The target is a DUF2283 domain-containing protein from the DPANN group, possibly just one domain of it: MKTKNLIYNGIGKGVWNYDLKHDILLLKVKNLLYEKSVDIDDYTIHFDPGGLTMGLEIEDASKVLDVSKEALRQISFFRYDILIKGGRIQIKILLLTKSRNKELKLQQDIERVLEQEQTALEVSCSTK

The starting design is a helical minibinder of 63 residues: MTFRELEIEFMNILFEQIDEGKVTEEAAEKLERLLEEMGDLKGKNPKEYKYLKKMFKRFVIDQ

The site is a set of target strands plus their loops, mixing greasy residues (I24, L26, Y34, M54) with charged ones (K28, E35, E57). The binder's first helix makes most of the contacts, and its third helix reaches the target's I24 and E57. All structures and binding effects here are computed, not measured.

## Step 1: I8N

The binder's I8, in helix 1, rests against the target's E35. Changing it to asparagine is predicted to be deleterious. N8 hydrogen-bonds to the target's Y34 backbone, but the binder's R4 loses its bond to the E35 backbone. The new polar contact apparently cannot repay that loss and the missing packing.

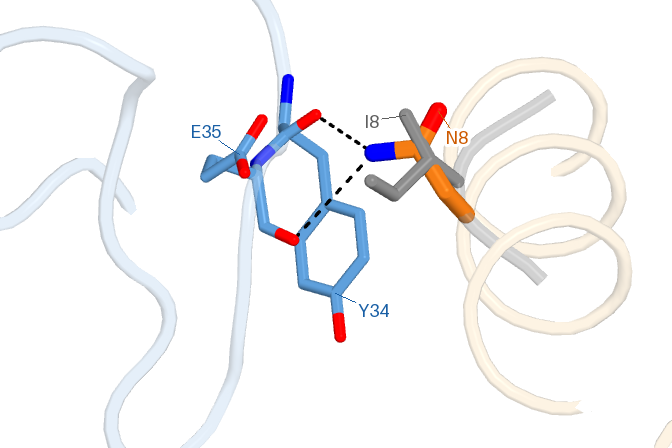
I8N near the target's Y34 and E35, with the old side chain gray, the new one orange and target residues blue. Each close-up shows one of several predicted models, with close polar atoms joined by dashes; the text follows the consensus of the predictions, so the two can differ.

## Step 2: F15Y

F15, also in helix 1, nestles among the target's L26, K28, Y34, H46 and M54. Adding a hydroxyl comes out as deleterious in the prediction. No reliable pose emerges, so the reason is a guess: the pocket may not accommodate a polar tip.

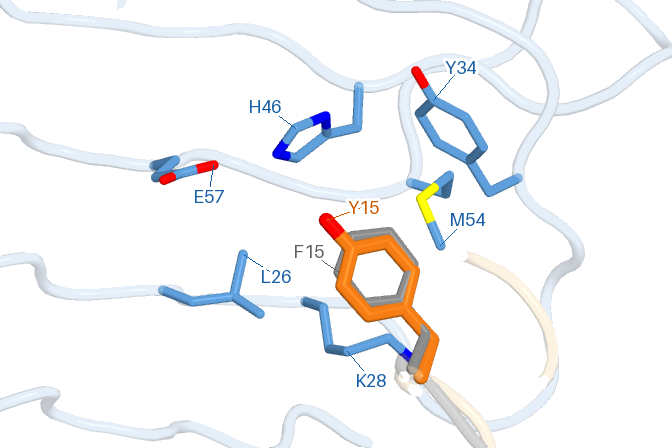
F15Y with the target's L26, K28, Y34, H46, M54 and E57.

## Step 3: I8W and M11F

The binder's I8 and M11 lean on the target's E35 and Y34, respectively. Making both aromatic is predicted to be deleterious. The binder's placement becomes uncertain, perhaps because one or both rings crowd the interface.

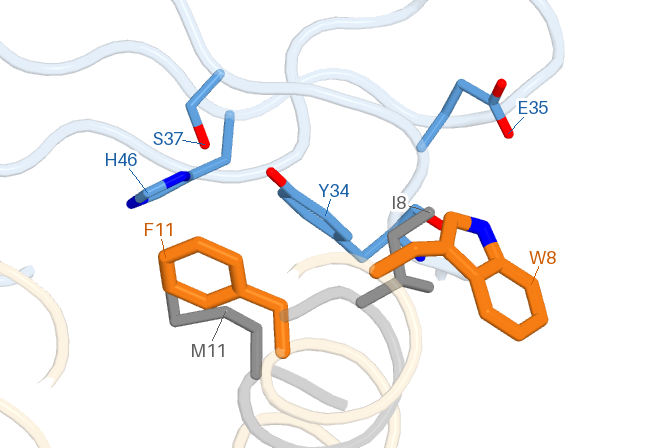
M11F and I8W near the target's Y34, E35, S37 and H46.

## Step 4: E7Q, F15Y and R58I

E7 grazes the target's Y34, F15 fills its pocket, and R58 in helix 3 touches the target's I24 and salt-bridges to E57. The predicted effect is strongly deleterious, with no trustworthy pose. F15Y alone cost less, so the other mutations probably add damage, possibly by removing that bridge.

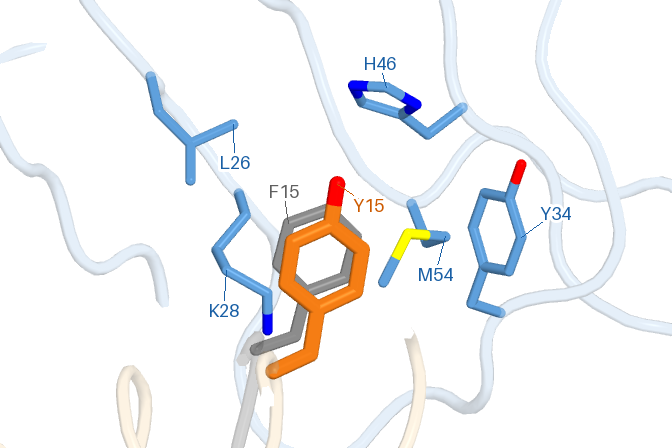
F15Y amid the target's L26, K28, Y34, H46 and M54.

## Step 5: R4M, D19E and E20N

In helix 1, R4 bonds to the target's E35 backbone and E20 brushes N31. The binder's D19 salt-bridges to K28, touches K30 and bonds to the N31 backbone. Together the mutations are predicted to be deleterious. E19 keeps the aspartate's contacts, while M4 and N20 hold none steadily. Losing R4's hydrogen bond is a plausible cause, though it is not isolated.

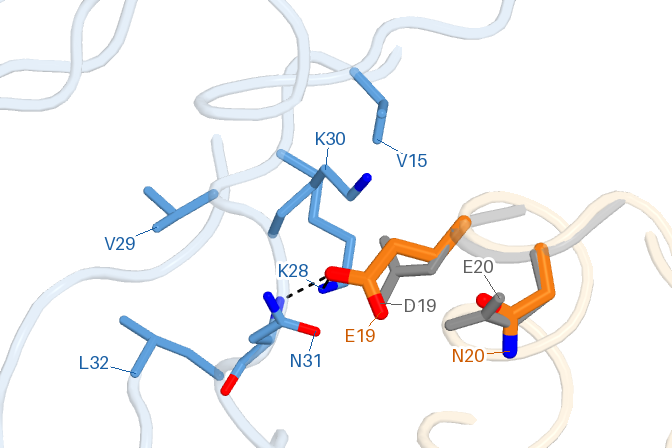
D19E and E20N beside the target's K28, V29, K30 and N31.

## Step 6: Y51R

Y51, in helix 3, has no stable contact with the target. Arginine here is predicted to be strongly beneficial, and this design becomes the running best. R51 has no stable contact either, but the binder's E7 now touches and hydrogen-bonds to the target's Y34, and I18 meets L26. The effect seems indirect, perhaps a better seating of helix 1.

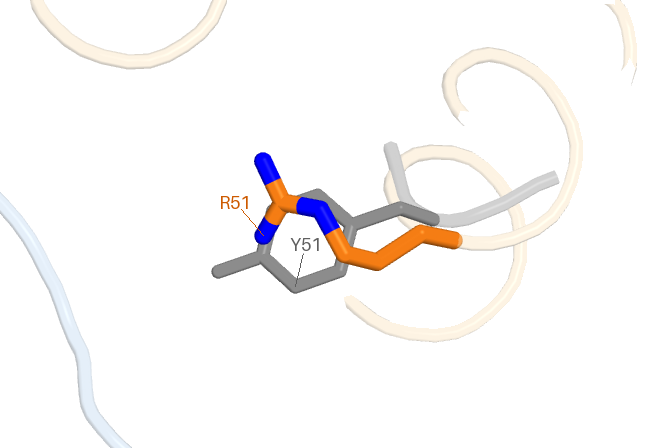
Y51R, with the old binder overlaid on the new pose and no target residue near enough to draw.

## Step 7: F59L

F59, late in helix 3, lies against the target's E57. The prediction for leucine is strongly deleterious. L59 loses that contact and the pose shifts, separating the binder's N12 from the target's L33, and I18 from L26. The ring may help brace the whole binder in position.

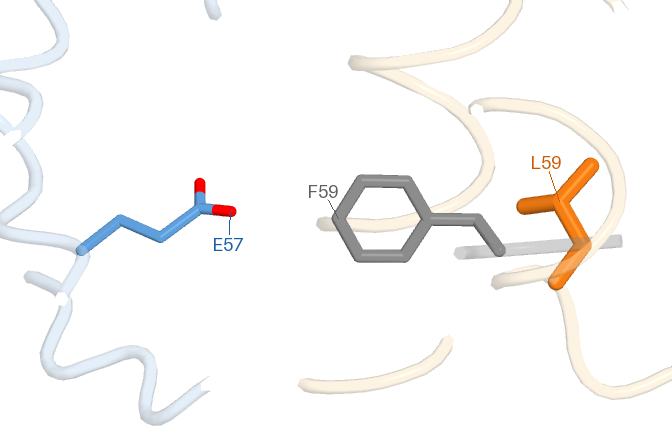
F59L near the target's E57.

## Step 8: F15A, K57R and R58K

F15 occupies the pocket, the binder's K57 skims the target's H22, and R58 engages the target's I24 and E57. This combination is predicted to be deleterious. K58 keeps those partners and adds a bridge to the target's E59, while R57 remains marginal. A15 only grazes the target's K28 and M54, making the emptied pocket the likeliest cause.

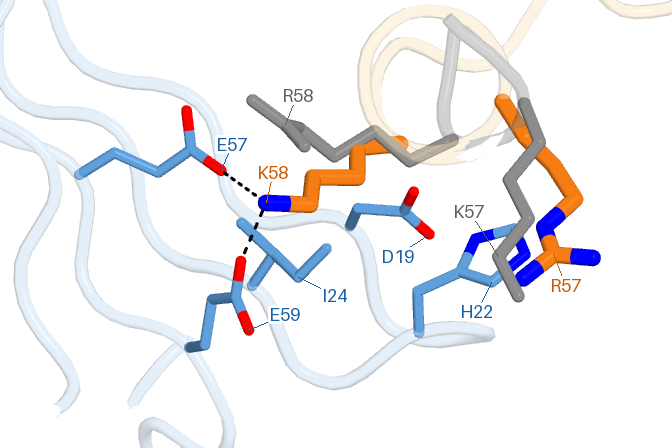
R58K and K57R with the target's D19, H22, I24, E57 and E59.

## Step 9: E7F and M55P

E7 touches and hydrogen-bonds to the target's Y34, while M55 in helix 3 lightly meets Y34 and S37. The pair is predicted to be neutral, so the running best stays. F7 keeps the packing without the bond, and P55 grazes the target's E57. In a shifted pose, the binder's I8 gains Y34 and R58 loses I24, changes that may cancel.

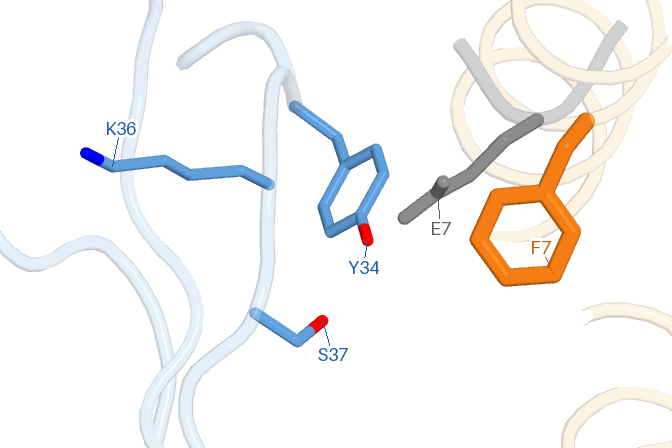
E7F beside the target's Y34, K36 and S37.

## Step 10: N12E and F59V

N12, in helix 1, sits against the target's L33 and Y34 and bonds to the Y34 backbone; F59 touches the target's E57. Replacing both is strongly deleterious in the model, which finds no dependable pose. Valine may repeat leucine's problem at 59, and glutamate lacks asparagine's hydrogen-bond donor, but their shares cannot be separated.

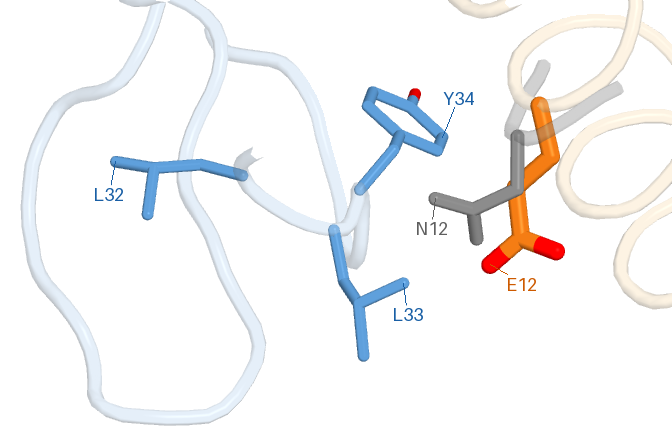
N12E with the target's L32, L33 and Y34.

## Step 11: R4K and K57E

R4 now holds the target's E35 through packing, a salt bridge and a backbone bond; the binder's K57 just reaches H22. The predicted result is neutral, and neither mutation is kept. K4 retains only the backbone bond, suggesting that this is the contact that counts. The binder's new E57 is as peripheral as the lysine was.

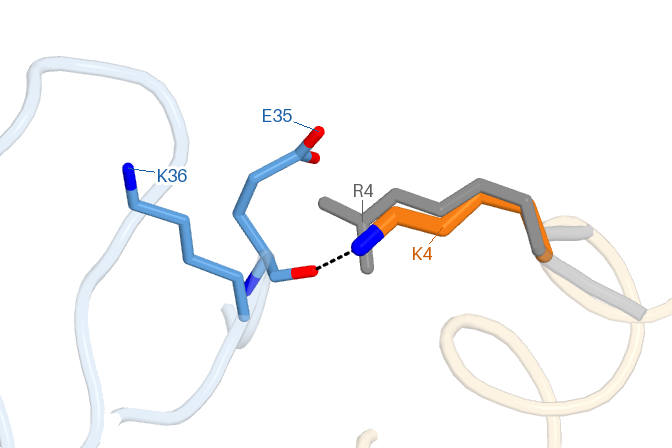
R4K near the target's E35 and K36.

## Step 12: F15I and R58Y

F15 is the pocket residue, and R58 contacts the target's I24 and E57. Swapping both is predicted to be strongly deleterious. I15 reaches the target's K28, L33, Y34 and M54 but misses L26 and H46. Y58 keeps I24 but cannot form a salt bridge. Both losses may contribute, despite a new bridge from the binder's K54 to the target's E59.

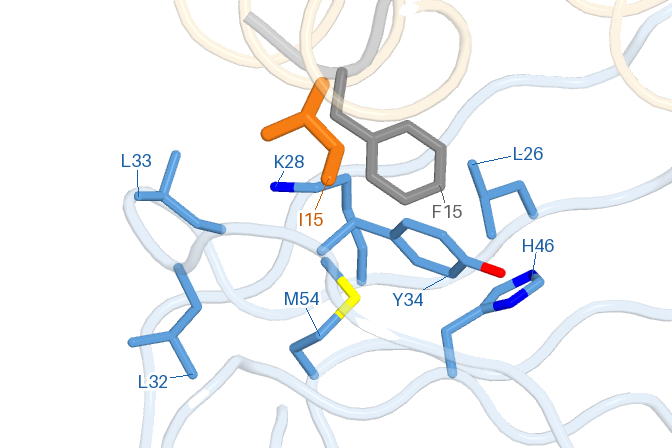
F15I among the target's L26, K28, L33, Y34, H46 and M54.

## Step 13: F15S and F59H

These phenylalanines meet the target's pocket and its E57, respectively. Making both polar has a deleterious predicted effect. S15 hydrogen-bonds to the target's K28 and H59 to E57, but these bonds seem a poor substitute for the lost packing.

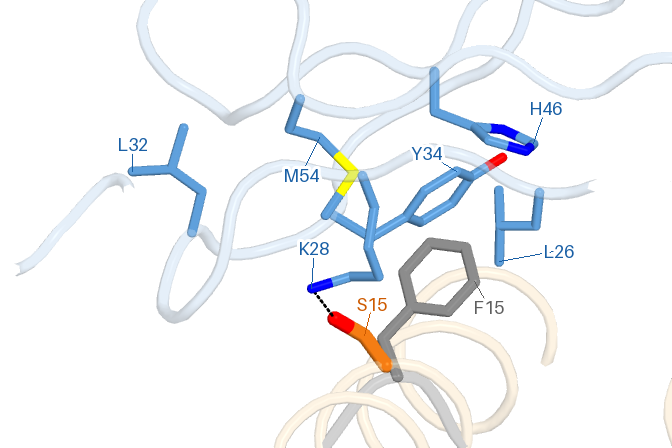
F15S with the target's L26, K28, Y34, H46 and M54.

## Step 14: D40E, K53R and D62E

D40 in helix 2, and K53 and D62 in helix 3, all lack a lasting target contact. These charge-preserving mutations are predicted to be beneficial and join the running best. The new side chains make no lasting contact either. The binder's K57 picks up the target's I24, R58 trades I24 for the target's N17 and D19, and N12 loses L33. Helix 3 may settle better, though no single mutation can take the credit.

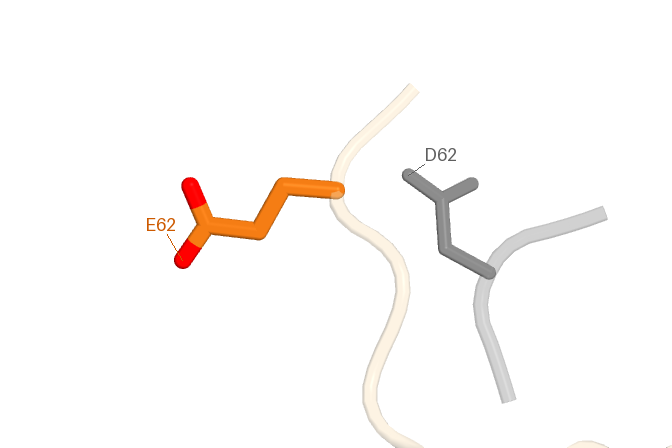
D62E, with the old binder superimposed on the new pose and no target residue within drawing range.

## Step 15: K54L

The binder's K54, in helix 3, only brushes the target's E59. Leucine is predicted to be deleterious. L54 has no consistent partner, and the contacts that K57 and R58 just gained disappear, although R58 regains I24 and bridges to E59. A positive charge probably suits this acidic edge better.

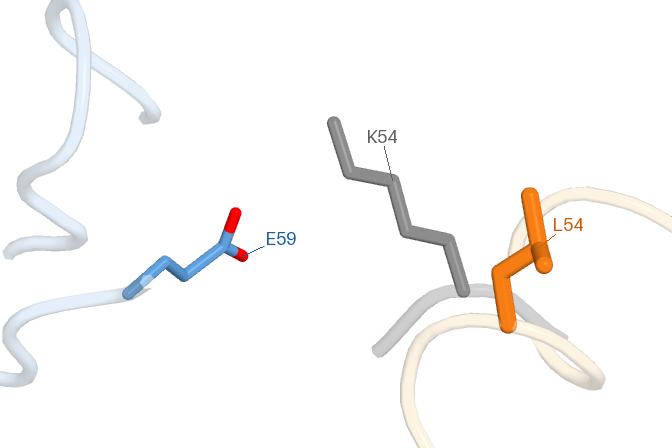
K54L near the target's E59.

## Step 16: K42A and L52A

Neither K42, in a binder loop, nor L52, in helix 3, regularly touches the target. Trimming both to alanine is beneficial by prediction, giving a new running best. The alanines stay clear of the target, but R51 now meets its S37 and salt-bridges to D39, and N12 regains L33. Some packing by the binder's E7, F15 and K57 is lost. A small adjustment of helix 3 may bring R51 into reach.

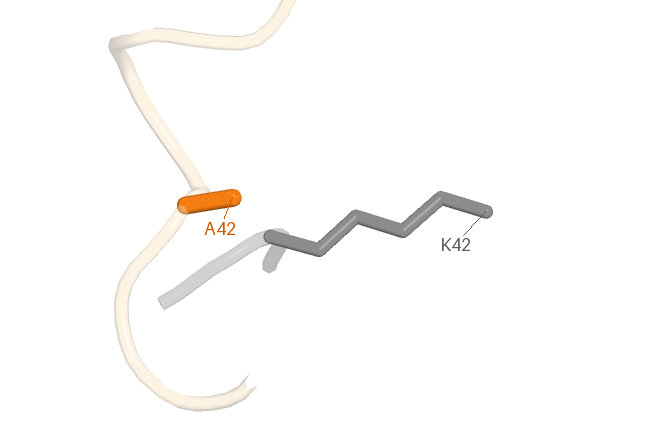
K42A, with the old binder aligned to the new pose and no target residue close enough to show.

## Step 17: I18V

I18, in helix 1, rests on the target's L26. Shortening it is predicted to be neutral, and isoleucine stays. V18 only skims the target's V15, L26 and K28, so close packing here seems dispensable.

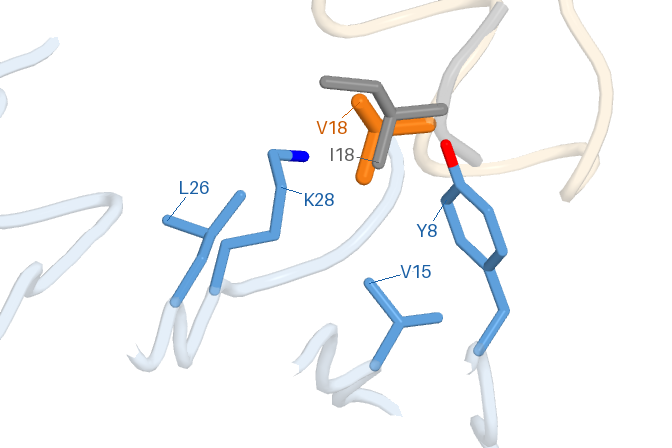
I18V with the target's Y8, V15, L26 and K28.

The overall best design comes from step 16 and carries D40E, K42A, Y51R, L52A, K53R and D62E: MTFRELEIEFMNILFEQIDEGKVTEEAAEKLERLLEEMGELAGKNPKEYKRARKMFKRFVIEQ

It is predicted to bind far better than the start, with a confidently modelled interface.

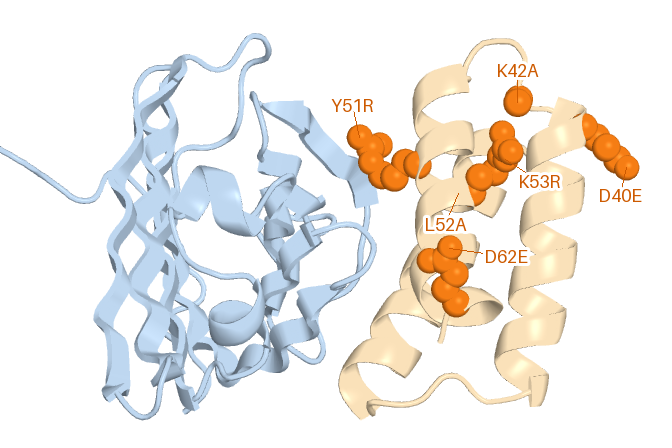
The final complex, with the target pale blue, the binder pale orange and side chains changed from the start as orange spheres.

## What this target wants

The predictions favor phenylalanine at binder position 15, set among the target's K28, Y34, H46 and M54. Every design that replaced it fared worse, though only tyrosine was tried alone. Around it, they favor a positive hydrogen-bond donor at 4 for the target's E35, nonpolar I8 and M11, asparagine at 12 for the Y34 backbone, and an acid at 19 for K28. Position 18 accepts isoleucine or valine.

On helix 3, they favor phenylalanine at 59, which ends up against the target's N17, and positive side chains facing the target's acids: R51 for D39, K54 for E59, and R58 for D19 and E57.

They argue against trading packing for isolated hydrogen bonds, enlarging 8 and 11 together, and removing charge from 54 or, less certainly, 58. Positions away from the interface deserve attention too: every predicted gain came from residues with no stable target contact when they were mutated.